Biochemist: The target is flavodoxin: MKNVVVIYKSKYGSTKKYAKWLSELLSCDIFETKNINIEKVMKYDTIILGGGLYACNIAGISFLKKNYKELQKKNLVVFGVGAAPYDDEVIKKLREVNFKDELNKIPCFYCRGAWDETKMSFIDYTLCSFFKKSIAKKERQGLKPAEAPLLSGEAFDWCNKENLTPILDYIREL

The starting nanobody, numbered sequentially, is: QVQLQESGGGLVQPGGSLRLSCAASGTVSLDGPVGWYRQAPGKERELVASILNPSLIIYAESVEGRFTISRDNVKNTLYLQMNSLKPEDTAMYYCRDYEDDSWGQGTQVTVSS

Structural biologist: All structures and binding changes here are computational predictions, not experimental observations.

Biochemist: What does E99D in the binder's CDR3 do?

Structural biologist: It is predicted to impair binding. The glutamate forms a salt bridge with target K9 and a hydrogen bond to the G60 backbone. Aspartate may be too short here, but it cannot be placed reliably.

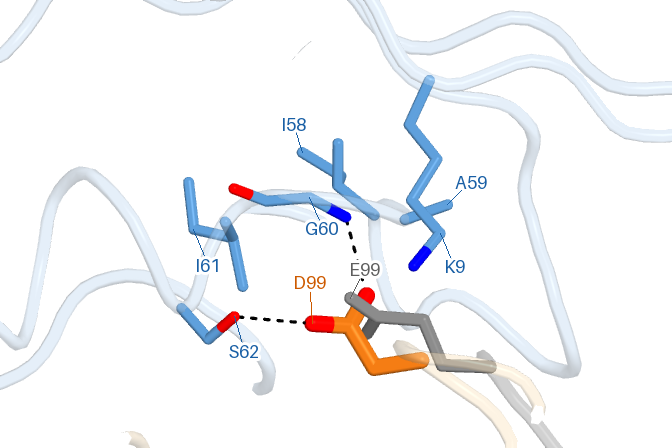
E99D near target K9, A59 and G60, with the old side chain gray, the new one orange and target residues blue. Only one of the repeated predictions is pictured each time, with dashes for its possible hydrogen bonds; the text goes by what most predictions agree on, which may be fewer bonds.

Biochemist: And G32R, in CDR1?

Structural biologist: Computed binding goes down sharply. The glycine only grazes target N57. Arginine's position is uncertain, so crowding is just a guess.

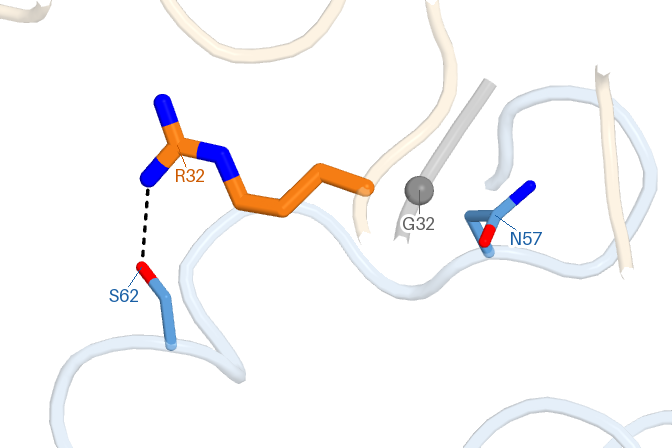
G32R beside target N57 and S62.

Biochemist: What about R96P in CDR3?

Structural biologist: This candidate ranks far higher and becomes the reference. Arginine pairs with target D124 but sits near the positive K11. Proline gives up both the salt bridge and the likely repulsion, while still touching target I123. The binder's framework gains contacts, Y37 with target F122 and T126, and R45 with F122, although binder E99 and D100 lose some.

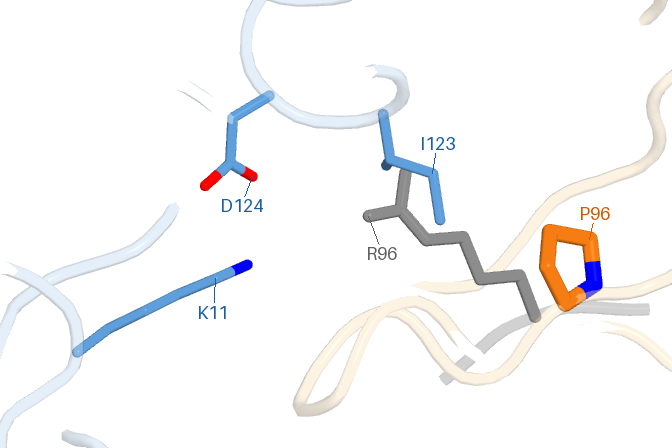
R96P with target K11, I123 and D124.

Biochemist: With proline in place, how does G32S fare?

Structural biologist: It is expected to be a weaker binder. Serine, like glycine, hardly reaches target N57, so the contacts offer no explanation. Perhaps the loop needs glycine's flexibility.

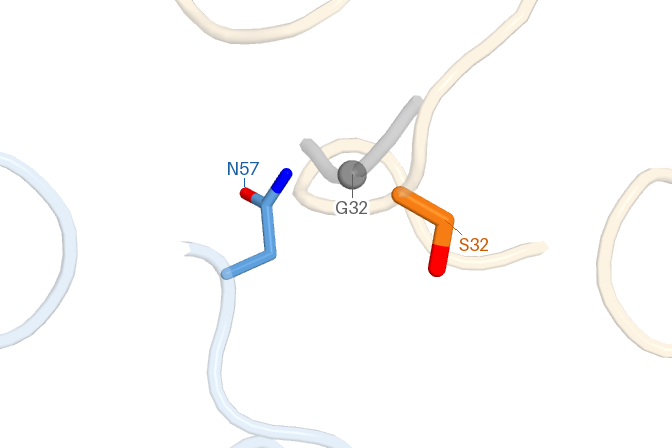
G32S next to target N57.

Biochemist: And N53R in CDR2?

Structural biologist: Computed binding is about the same, so the reference stays. Arginine keeps asparagine's hydrogen bond to the target's A55 backbone and its contact with V97. Extra packing against A55 may be offset by the like charge of target K93.

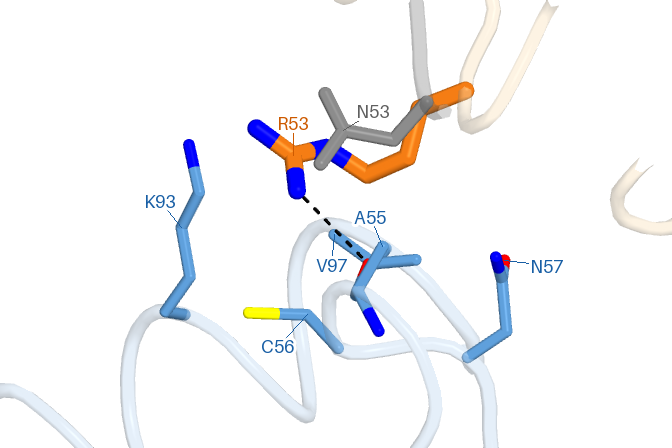
N53R among target A55, K93 and V97.

Biochemist: What does E99D do on this reference?

Structural biologist: Now it is predicted to improve binding, and it is carried forward. Aspartate keeps the salt bridge to target K9, while binder D31 gains hydrogen bonds to the target backbone at G60 and I61. After R96P, the glutamate has already lost its own bond to G60, which may be why shortening it turns out differently.

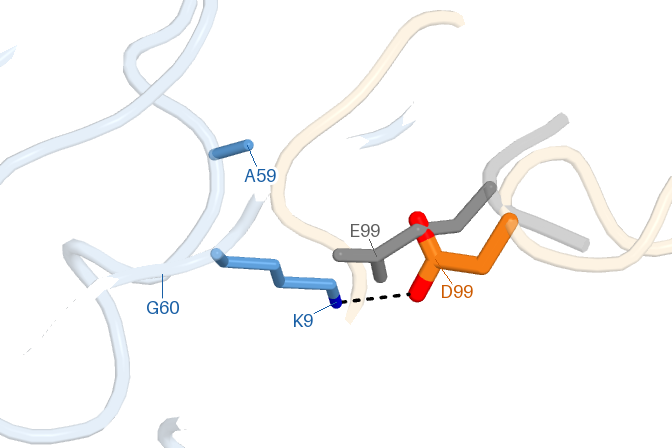
E99D with target K9, A59 and G60.

Biochemist: How about P96N?

Structural biologist: It ranks far lower. Proline rests against target I123, whereas asparagine scarcely meets it, and binder D31 loses its new backbone bonds. A polar side chain seems poorly suited to this hydrophobic spot.

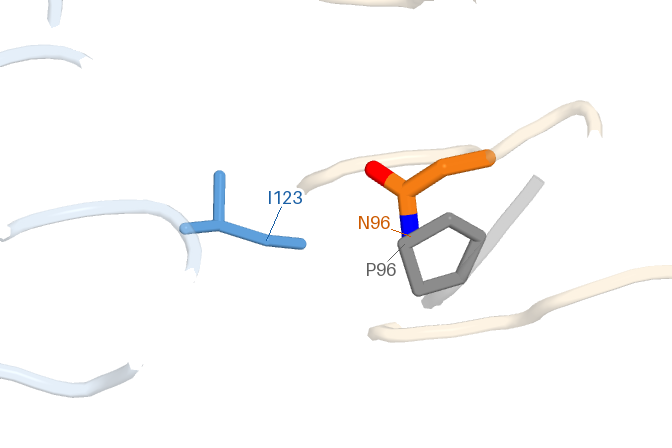
P96N beside target I123.

Biochemist: And Y98E, also in CDR3?

Structural biologist: Predicted binding holds about level, and tyrosine stays. Glutamate gains a salt bridge to target K11, but loses the packing against Y54 and puts a negative charge near D124, tyrosine's hydrogen-bond partner. These effects plausibly cancel.

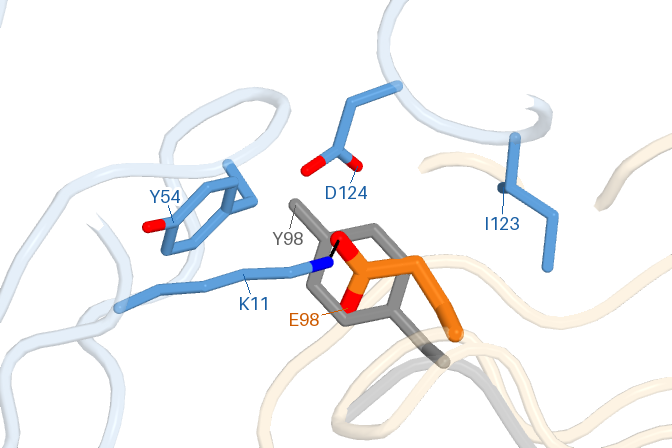
Y98E among target K11, Y54, I123 and D124.

Biochemist: What happens with N53V?

Structural biologist: Computed binding goes down. Valine still touches target V97, but its side chain cannot hydrogen-bond to the A55 backbone. Asparagine and arginine both do, suggesting that this bond matters. Binder D31 also loses its hold on target G60 and I61.

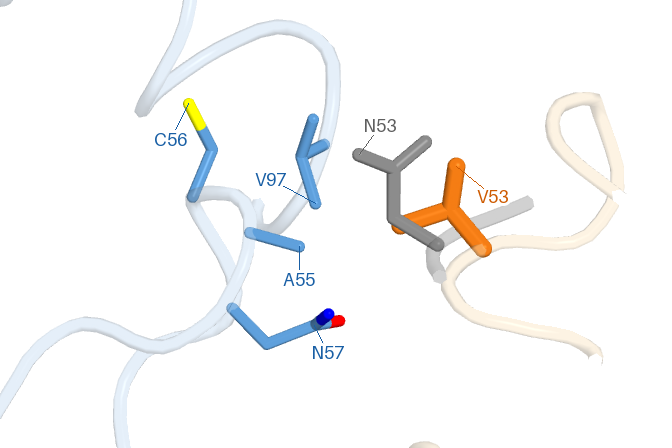
N53V near target A55 and V97.

Biochemist: And the CDR3 mutation D101S?

Structural biologist: It ranks about the same and is not kept. Aspartate lies against target S121 and I123 and bonds to the F122 backbone. Serine makes only glancing contact, so those interactions appear dispensable.

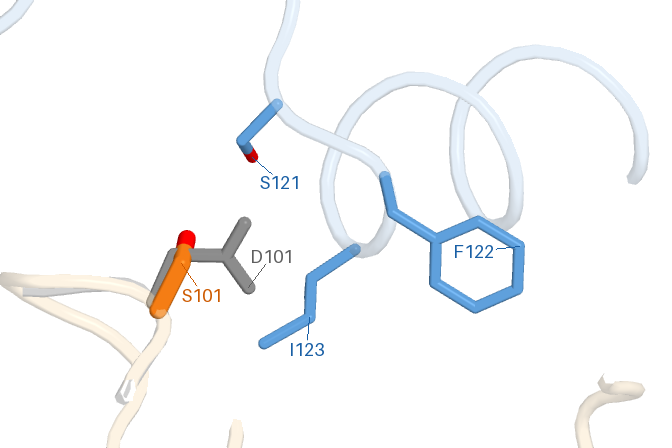
D101S with target S121, F122 and I123.

Biochemist: What about I58V in CDR2?

Structural biologist: That candidate is expected to be a weaker binder. Both side chains meet target F130, but valine is one carbon smaller and may cover the ring less well.

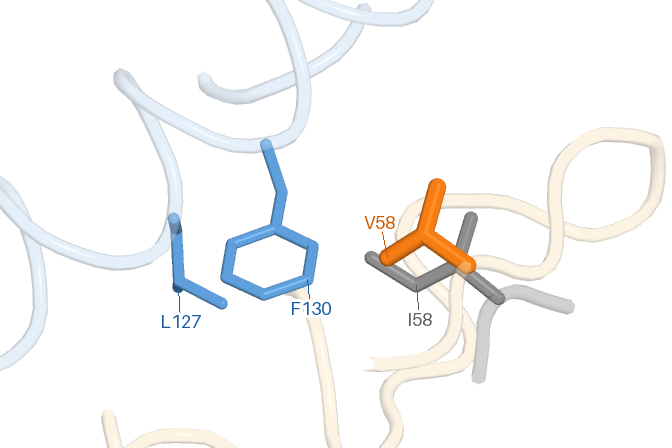
I58V near target L127 and F130.

Biochemist: How does P96V do?

Structural biologist: It is predicted to impair binding greatly. Valine contacts target I123 as proline does, so hydrophobic contact alone seems insufficient. Binder D31 again loses its bonds to target G60 and I61. Proline's ring may fix the backbone in a shape that suits the wider interface.

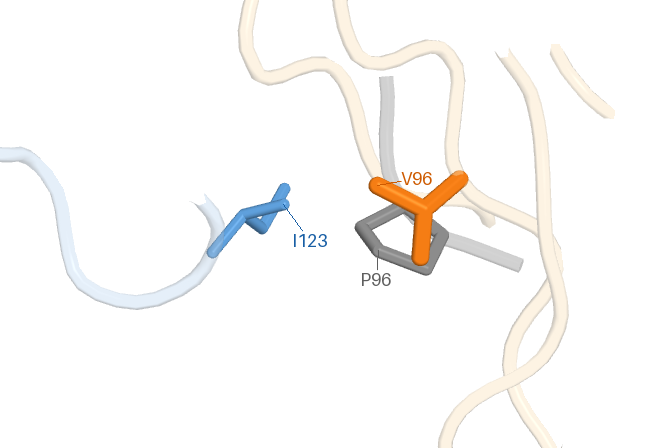
P96V next to target I123.

Biochemist: And P33N in CDR1?

Structural biologist: It ranks lower. Proline's packing against target L127 gives way to a hydrogen bond with the Y54 backbone, and binder D31 lets go of target G60 and I61. The new bond apparently does not repay those losses.

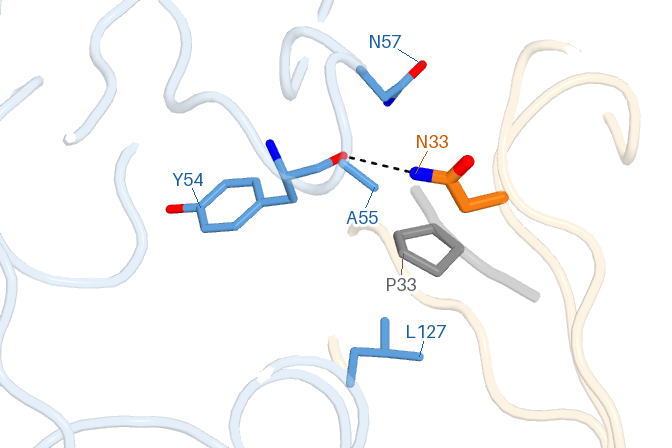
P33N among target Y54, A55, N57 and L127.

Biochemist: What does L52I in CDR2 do?

Structural biologist: Computed binding goes down. Isoleucine keeps the backbone hydrogen bond to target N57 and the contact with L127, even adding A55 and F131, so local contacts don't explain the drop. The cost may lie elsewhere: binder D31 loses its bond to target I61, and binder D101 its contact with target I123.

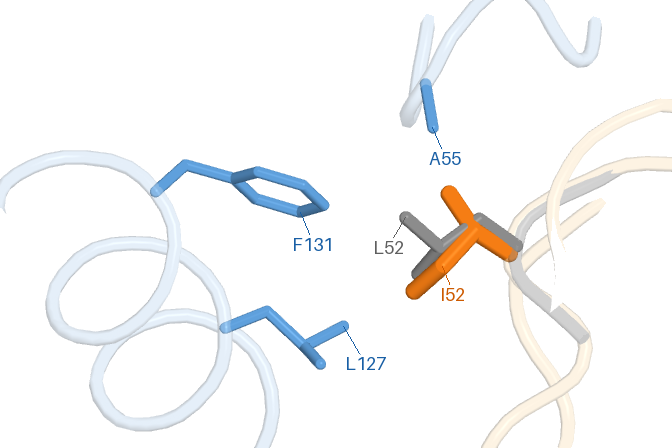
L52I with target A55, L127 and F131.

Biochemist: And Y98R?

Structural biologist: It is expected to be a stronger binder and becomes the reference. Arginine retains tyrosine's packing against target Y54, I123 and D124 and the backbone bond to K11. It also reaches L127 and turns the hydrogen bond with D124 into a salt bridge, which seems to outweigh the like charge of K11. Binder Y37 gains hydrogen bonds to target T126 and the I123 backbone, while binder D101 loses contacts.

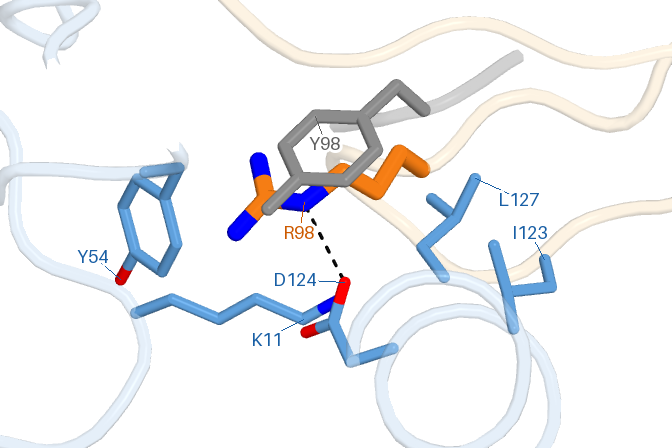
Y98R among target K11, Y54, I123, D124 and L127.

Biochemist: Which candidate ranks highest overall?

Structural biologist: The one carrying R96P, Y98R and E99D, predicted to be a far stronger binder than the start: QVQLQESGGGLVQPGGSLRLSCAASGTVSLDGPVGWYRQAPGKERELVASILNPSLIIYAESVEGRFTISRDNVKNTLYLQMNSLKPEDTAMYYCPDRDDDSWGQGTQVTVSS

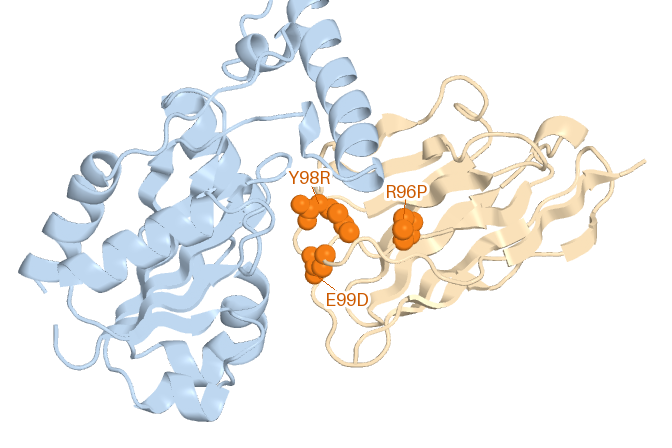
The final complex, with the target pale blue, the binder pale orange and side chains that differ from the start as orange spheres.

Biochemist: So what does this target want from a binder?

Structural biologist: The predictions favor hydrophobic cover for the target's helical residues F122, I123, L127, F130 and F131, supplied by binder P33, Y37, L47, L52, L56, I58 and W103. In CDR3 they favor proline at 96, arginine at 98 to combine packing with a salt bridge to target D124, and, once that proline is present, aspartate at 99 facing target K9. Binder position 53 appears to need a hydrogen-bond donor for the target's A55 backbone, while 101 tolerates serine.

They disfavor replacing the binder's G32 or its prolines at 33 and 96, shrinking I58, or swapping L52 for isoleucine. Several lower-ranking candidates also lose binder D31's bonds to target G60 and I61, so those look worth preserving even when the mutation lies in another loop.